# Nanobody substitutions against a DUF7793 domain-containing protein

Target, a DUF7793 domain-containing protein from Archangiaceae: MEVRSQSIWRDGDGIIRAKMKPGIEIGLEDAREAVRAIAGLCEGIQRPVLVDMTALRAMDRAARVYFAGPETAQVESAAALIVSSPLTRAIGNFFMGLNKPLFPTRLFTSEAEALAWLKTFLR

Starting nanobody, numbered sequentially along the chain: QVQLVESGGGLVQTGDSLRLSCAASGRTSSTLRLGWFRQAPGKERELVAAILIGLDFIYYADFAKGRFTISRDNAKNMLYLRMSSLKPEDTAVYYCAARVLVRRGGRYELADYWGQGTQVTVSS

Co-folded model of the target and the binder:
Amino acid sequence: MEVRSQSIWRDGDGIIRAKMKPGIEIGLEDAREAVRAIAGLCEGIQRPVLVDMTALRAMDRAARVYFAGPETAQVESAAALIVSSPLTRAIGNFFMGLNKPLFPTRLFTSEAEALAWLKTFLR
Amino acid sequence: QVQLVESGGGLVQTGDSLRLSCAASGRTSSTLRLGWFRQAPGKERELVAAILIGLDFIYYADFAKGRFTISRDNAKNMLYLRMSSLKPEDTAVYYCAARVLVRRGGRYELADYWGQGTQVTVSS
Repeated sequence: MEVRSQSIWRDGDGIIRAKMKPGIEIGLEDAREAVRAIAGLCEGIQRPVLVDMTALRAMDRAARVYFAGPETAQVESAAALIVSSPLTRAIGNFFMGLNKPLFPTRLFTSEAEALAWLKTFLR
Repeated sequence: QVQLVESGGGLVQTGDSLRLSCAASGRTSSTLRLGWFRQAPGKERELVAAILIGLDFIYYADFAKGRFTISRDNAKNMLYLRMSSLKPEDTAVYYCAARVLVRRGGRYELADYWGQGTQVTVSS
């Protein structure tokens, strides 16, 4: 499914995939919209999520707080963040260190490694 | 902490309707999810329906879609489950549940609270 900030779908293994749209800057309402879309794909359980952040330009503080927070934790059992540049790595590191997500979160540069890690959270 | 008390269970016939109620009390202001679960003899507890409060999202299990309606009254701290077109397979203990954001040792975490359950028995 498509929302303003990203494409979101459930893959064949039940992992939620989110791919940021090119040049996007994410605000709070974008974060709310994304988490609600994930809720619709989860079928009543938390699911591991792979977030491809490689096209992301910016994410404001309110969005980071929301993505790390309790509403997101209701639908995400773990998050793997794909980063490709000093910018996206810095955003990912700020998210991890300052916002401290309520669920397991890790940065990756490899989608294959991220998926392997996320599969350990499938039931 | 949060206390949950279910009521409204009983013995009914196939095709009947029944409304379950759950009274919530205690520290309810940080509640993130209100839901109904059920457990039939010899089976695991399963989610029936839930309201994800901050997300404005309502989930129903497949067996409940079209037959059950979850709702709440915030002013009275009440959660309801209206069950219609009841079947013998709906026989179970029904539990009210709340997921609440709590603060422990300077950190936030999610805590689940459960009621004691109310028996629903559907005869043929």

All structures were modelled and all binding outcomes were predicted from those models, not measured.

## 1. L55E/Y108W

L55E/Y108W yielded a binder predicted to grip the target far less firmly than the starting design, which remained the template. In the template, CDR2 Leu55 lay against target Val35 and Glu71, with its backbone hydrogen-bonded to target Arg36, while CDR3 Tyr108 only grazed target Leu102. The mutant could not be placed reliably. A carboxylate beside a valine and another glutamate was a plausible cause, although the two substitutions were not separated.

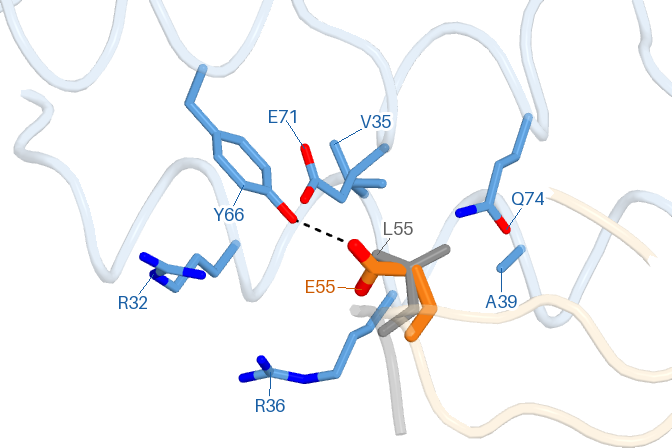
L55E near target Val35, Arg36 and Glu71, with the old side chain in gray, the new one in orange and target residues in blue. The close-ups each come from a single predicted structure, whose polar contacts are dashed; the text follows the consensus of the predictions, so the two can differ.

## 2. Y59D

In predicted binding, the Y59D mutant was severely impaired relative to the template. CDR2 Tyr59 had rested on the target loop at Glu43 and Gly44, and with aspartate there, no dependable binding mode emerged. This substitution probably did two kinds of harm, removing a ring that covered the loop and bringing a negative charge close to target Glu43.

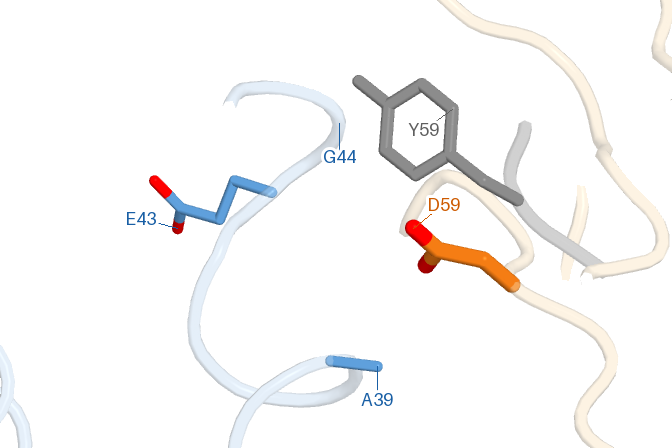
Y59D beside target Ala39, Glu43 and Gly44.

## 3. G54T/Y59H/L110V

For G54T/Y59H/L110V, the computed strength of binding shrank sharply. In the template, Tyr59 covered target Glu43 and Gly44, whereas CDR2 Gly54 and CDR3 Leu110 only brushed target Glu71 and Ala73, respectively. The mutant's position on the target was uncertain. The smaller, more polar histidine may have covered the loop poorly, but either β-branched replacement could also have contributed.

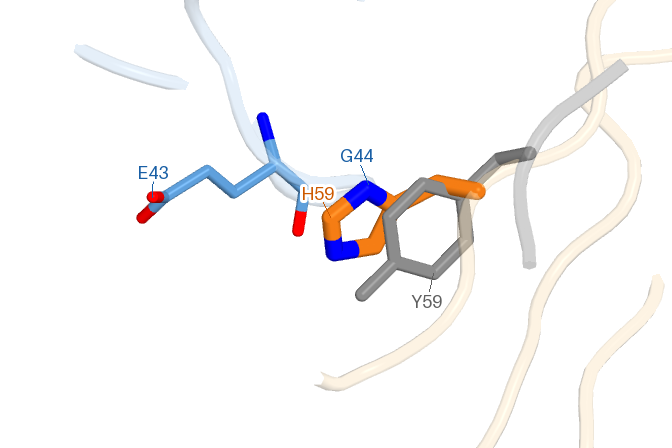
Y59H beside target Glu43 and Gly44.

## 4. L52A/G54A/F57H

Against the template, the predicted outcome for L52A/G54A/F57H was a large loss. Of these CDR2 residues, Phe57 had made the firmest contact, lying across target Ala39 and Gly40. Leu52 had just reached target Gln74 and Val75, and Gly54 had skimmed target Glu71. No trustworthy complex was obtained. Alanine and glycine leave a flat patch on a helix that probably suited phenylalanine better than histidine, though the loss could not be assigned to one substitution.

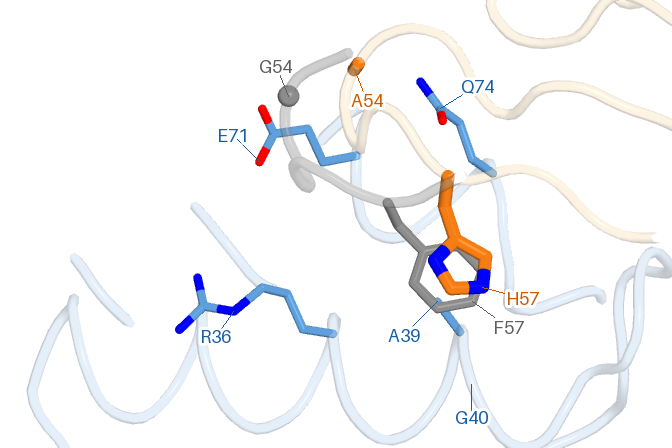
F57H and G54A with target Arg36, Ala39, Gly40 and Glu71.

## 5. L52Y/Y59W

In a word, the prediction for L52Y/Y59W was better, and this mutant became the template. Where Leu52 had hardly reached the target, Tyr52 packed against target Ala39 and Gln74. Trp59 kept the contact with target Glu43 and exchanged Gly44 for Gly40. Elsewhere, Leu110 gained target Gln74, while Leu32 lost its backbone hydrogen bond to that residue and Leu55 left target Glu71. Larger aromatic side chains may have filled the interface more fully, but their separate shares were unknown.

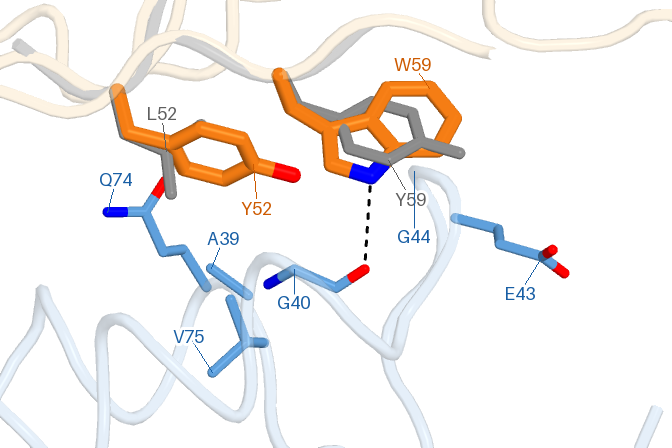
Y59W and L52Y with target Ala39, Gly40, Glu43 and Gln74, the old binder laid onto the new pose.

## 6. R99S

The computed binding call for R99S was an improvement over the template, and the substitution was carried forward. CDR3 Arg99 had hydrogen-bonded to the backbone of target Gln74, whereas Ser99 made no lasting contact. Leu55 regained target Glu71, Leu101 picked up target Ala73, and Leu110 traded target Ala73 for Gln46. Serine's own contacts did not explain the gain; removing a long side chain may have let its neighbours settle differently.

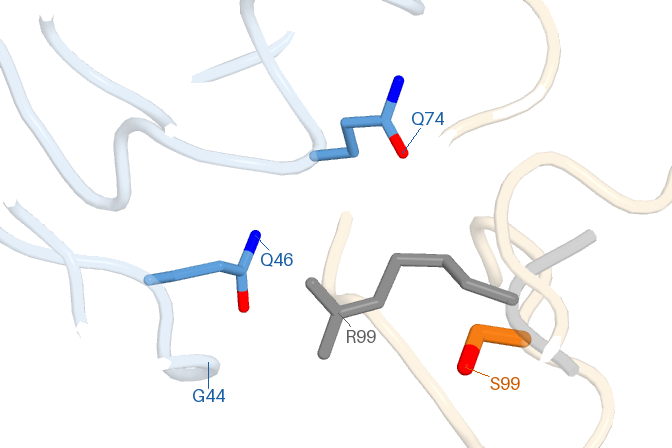
R99S near target Gly44, Gln46 and Gln74.

## 7. L55K/W59R/L110H

L55K/W59R/L110H gave a binder expected to hold the target much less firmly than the template did. All three original residues had been packed: Leu55 against target Val35 and Glu71, Trp59 against target Glu43, and Leu110 against target Gln46 and Gln74. The mutant found no convincing placement. Although lysine and arginine might have paired with the nearby glutamates, the result suggested that opposite charge could not make up for the combined loss of nonpolar surface.

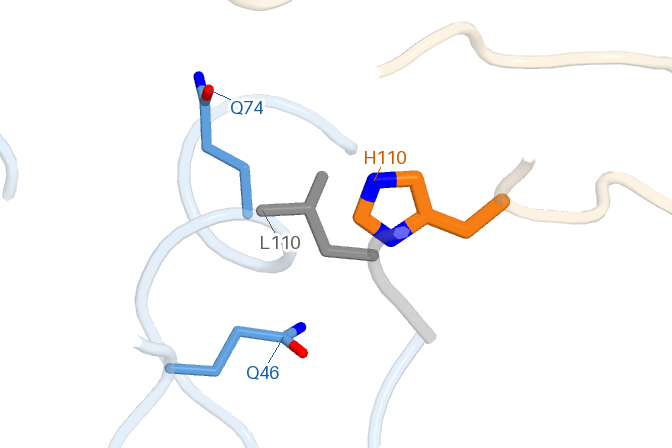
L110H with target Gln46 and Gln74, the mutant laid onto the template's pose.

## 8. F57W/L110T

Modelled binding of the F57W/L110T mutant was heavily impaired. Phe57 had lain along target Arg36, Ala39 and Gly40, and Leu110 against target Gln46 and Gln74. The new complex was too uncertain for its contacts to be read. Tryptophan may have been too bulky for the helix patch, threonine too short and polar to replace the leucine, or both.

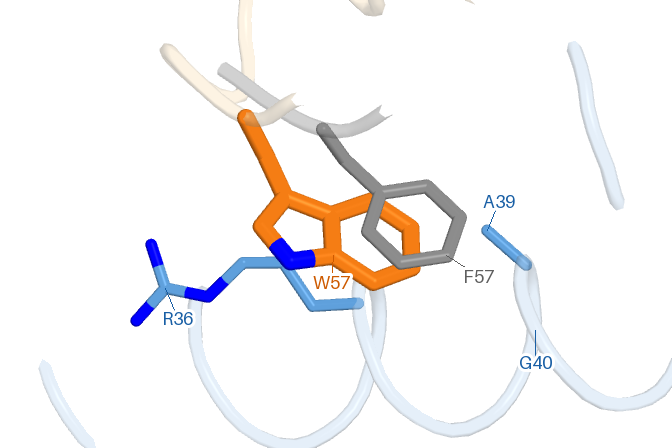
F57W beside target Arg36, Ala39 and Gly40.

## 9. R33N/L55R

With R33N/L55R, predicted binding strength fell far below the template's. CDR1 Arg33 had donated a hydrogen bond to the backbone of target Gly44, and Leu55 had contacted target Val35 and Glu71. No reliable pose was found. Asparagine probably lacked the reach for that bond, and arginine seemed a poor partner for the valine. Charges of both signs had now fared badly at binder position 55, though always alongside other substitutions.

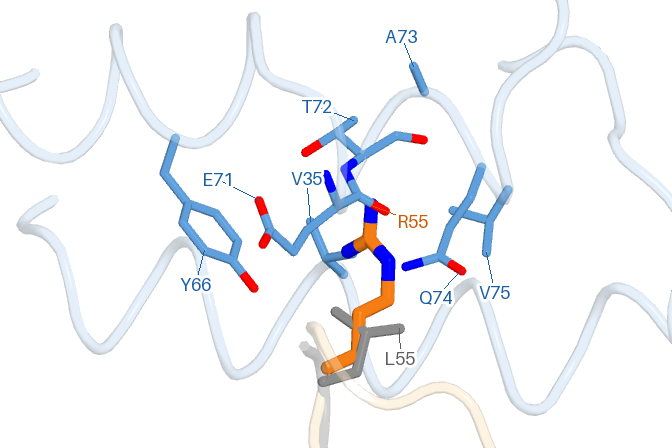
L55R with target Val35, Tyr66 and Glu71, the mutant laid onto the template's pose.

## 10. F57Q/R107L

The computed outcome for F57Q/R107L was a large loss relative to the template. Gln57 hydrogen-bonded to the backbone of target Arg36 but gave up the ring's packing across Arg36, Ala39 and Gly40. In CDR3, Leu107 lost the contact that Arg107 had made with target Pro104.

Binder Arg33, Ala50 and Tyr52 gained contacts around target Gly44 and Ile45, while Leu101 left target Pro70 and Ala73 and Leu110 left target Gln74. The new contacts apparently did not repay the lost packing, and either substitution could have been responsible.

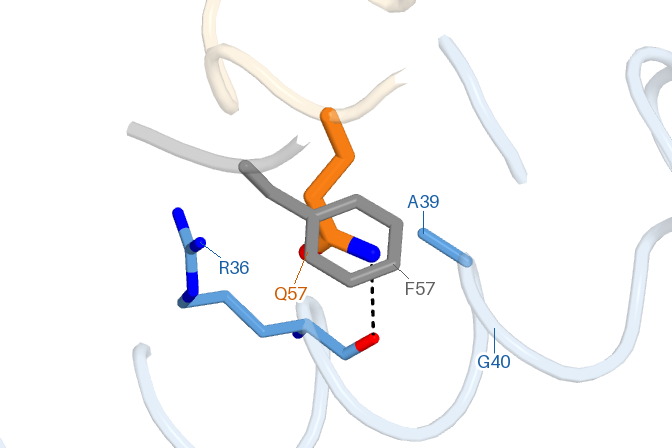
F57Q beside target Arg36, Ala39 and Gly40.

## 11. G54N

The prediction for G54N was essentially neutral, and the template was kept. Gly54 had only skimmed target Tyr66 and Glu71, whereas Asn54 packed against Glu71 and hydrogen-bonded to it. An amide is a natural donor for a carboxylate, but the cost of desolvating both groups, or of losing glycine's backbone freedom, may have cancelled the benefit.

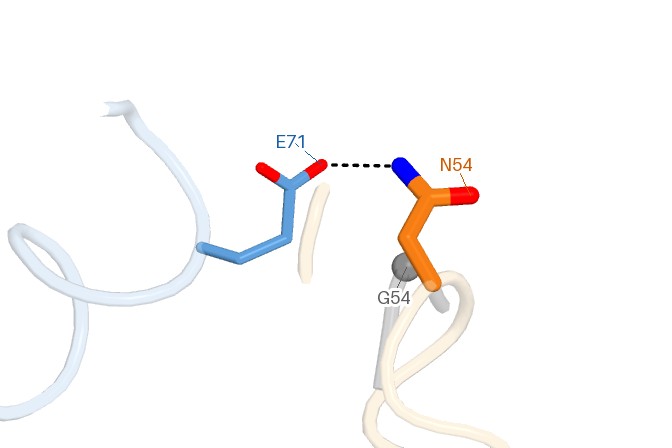
G54N beside target Glu71.

## 12. Y52L/W59Y/E109V

Y52L/W59Y/E109V produced a binder modelled to grip far less firmly than the template. Leu52 lost tyrosine's packing on target Gln74 and made only glancing contacts. Tyr59 covered target Gly44 as well as Glu43, where Trp59 had rested, and CDR3 position 109 made no steady contact before or after. Leu101 also left target Ala73, and Leu110 left target Gln74. The contacts pointed to the removal of Tyr52, without excluding the other two substitutions.

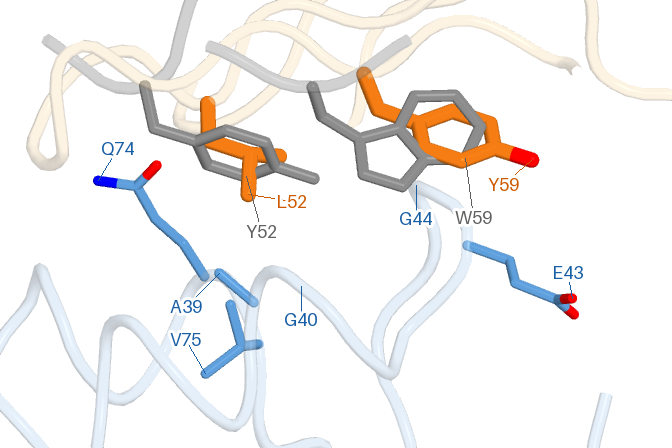
Y52L and W59Y with target Ala39, Glu43, Gly44 and Gln74.

## 13. Y108D

In computed binding, the Y108D mutant was impaired, and it was not kept. Tyr108 had packed against target Leu102. Asp108 instead lay against target Gln46 and hydrogen-bonded to it through its own backbone. The binder shifted: its Val102 reached target Ala73, but Leu101 lost target Pro70 and Ala73, and Leu110 lost target Gln46. The polar contact seemed to come at the expense of nonpolar packing across CDR3.

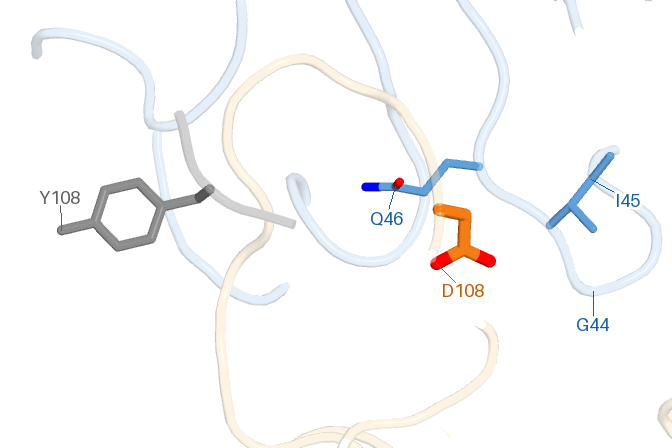
Y108D with target Gly44, Ile45 and Gln46, the old binder laid onto the new pose.

## 14. L101M

For L101M, the expected strength of binding dropped steeply from the template's. CDR3 Leu101 had touched both Pro70 and Ala73 on a target helix, whereas Met101 kept only Pro70. So small a change in contacts did not fully explain so large a loss. Branched leucine may have fitted this surface better than the more flexible methionine, since hydrophobicity alone was not enough.

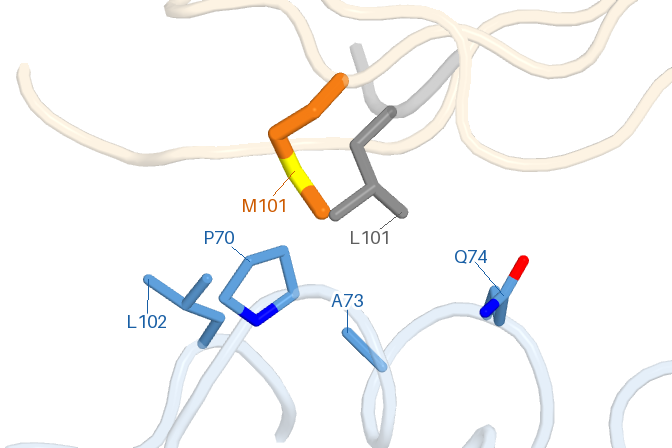
L101M among target Pro70, Ala73, Gln74 and Leu102.

## 15. G54N/W59Y/S99R

Compared with the template, the predicted outcome for G54N/W59Y/S99R was a gain, and this mutant took its place. Asn54 again turned a marginal contact with target Glu71 into packing and a hydrogen bond. Tyr59 kept tryptophan's contact with target Glu43, bonded to that residue's backbone and also covered Gly44. Arg99 lightly touched target Gln46 and Gln74, where serine had made no steady contact.

Leu110 gained target Ala73, while Leu55, Leu101 and Tyr108 lost target Glu71, Ala73 and Leu102, respectively. Because G54N alone had been neutral, the gain probably required one or both reversions, perhaps acting together with it.

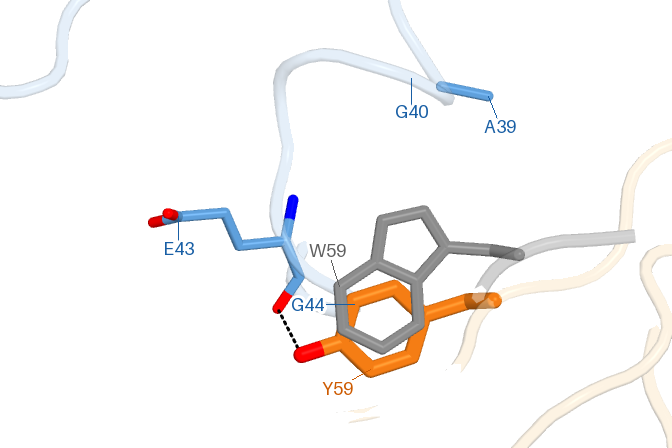
W59Y beside target Ala39, Gly40, Glu43 and Gly44.

## 16. D112A

Put in one word, the computed result for D112A was better, and the substitution was kept. Neither Asp112 nor Ala112, in CDR3, made steady contact with the target, so the effect appeared indirect. Arg99 now packed against target Gln74 and hydrogen-bonded to its backbone, while Tyr59 lost its bond to target Glu43. Removing a negative charge may have freed Arg99 to face the target. That bond alone was an incomplete explanation, since R99S had earlier removed it and still improved the prediction.

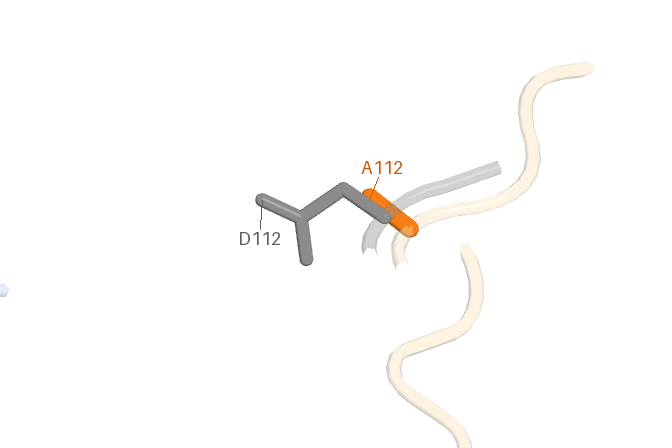
D112A, with no target residue close enough to be drawn.

## The final design

The best design overall was L52Y/G54N/D112A, which had a confidently modelled interface and was predicted to bind far better than the starting nanobody.

Final sequence: QVQLVESGGGLVQTGDSLRLSCAASGRTSSTLRLGWFRQAPGKERELVAAIYINLDFIYYADFAKGRFTISRDNAKNMLYLRMSSLKPEDTAVYYCAARVLVRRGGRYELAAYWGQGTQVTVSS

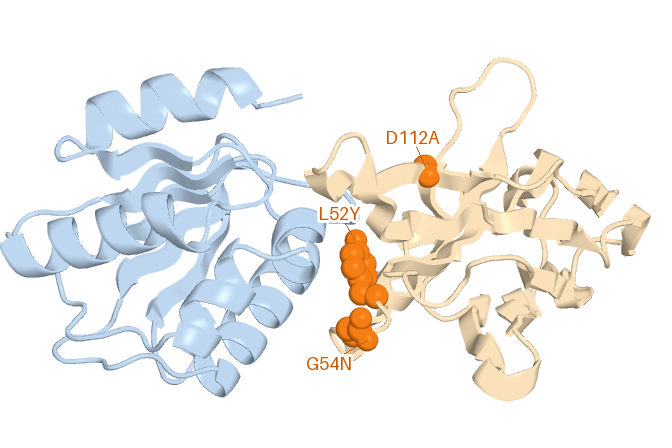
The whole final complex, with the target in pale blue, the binder in pale orange and the side chains changed by L52Y/G54N/D112A as orange spheres.

## What the target wanted from a binder

The predictions favored aromatic side chains in CDR2: Tyr52 against target Gln74, Phe57 over the small helix residues Ala39 and Gly40 of the target, and tyrosine or tryptophan at position 59 against target Glu43. Binder leucines supplied much of the remaining packing, with Leu55 on target Val35 and Glu71, framework Leu47 on target Gly44, and Leu32, Leu101 and Leu110 along target Pro70, Ala73 and Gln74.

Hydrogen bonds supplemented this packing, from Arg33 to the backbone of target Gly44, from Asn54 to target Glu71, and from Arg99 and the Leu32 backbone to target Gln74. A new bond did not by itself ensure a gain, and both serine and arginine at binder position 99 appeared in improved mutants. Away from the contact surface, alanine was favored over aspartate at binder position 112.

The clearest things to avoid, each tested alone, were aspartate at binder position 59 or 108 and methionine at 101. On the weaker evidence of combined substitutions, the predictions also disfavored a charge at binder position 55, histidine or arginine at 59, and every replacement tried for Phe57 or Leu110. Even beside the target's glutamates and glutamines, they generally preferred well-fitted rings and leucines to added charge.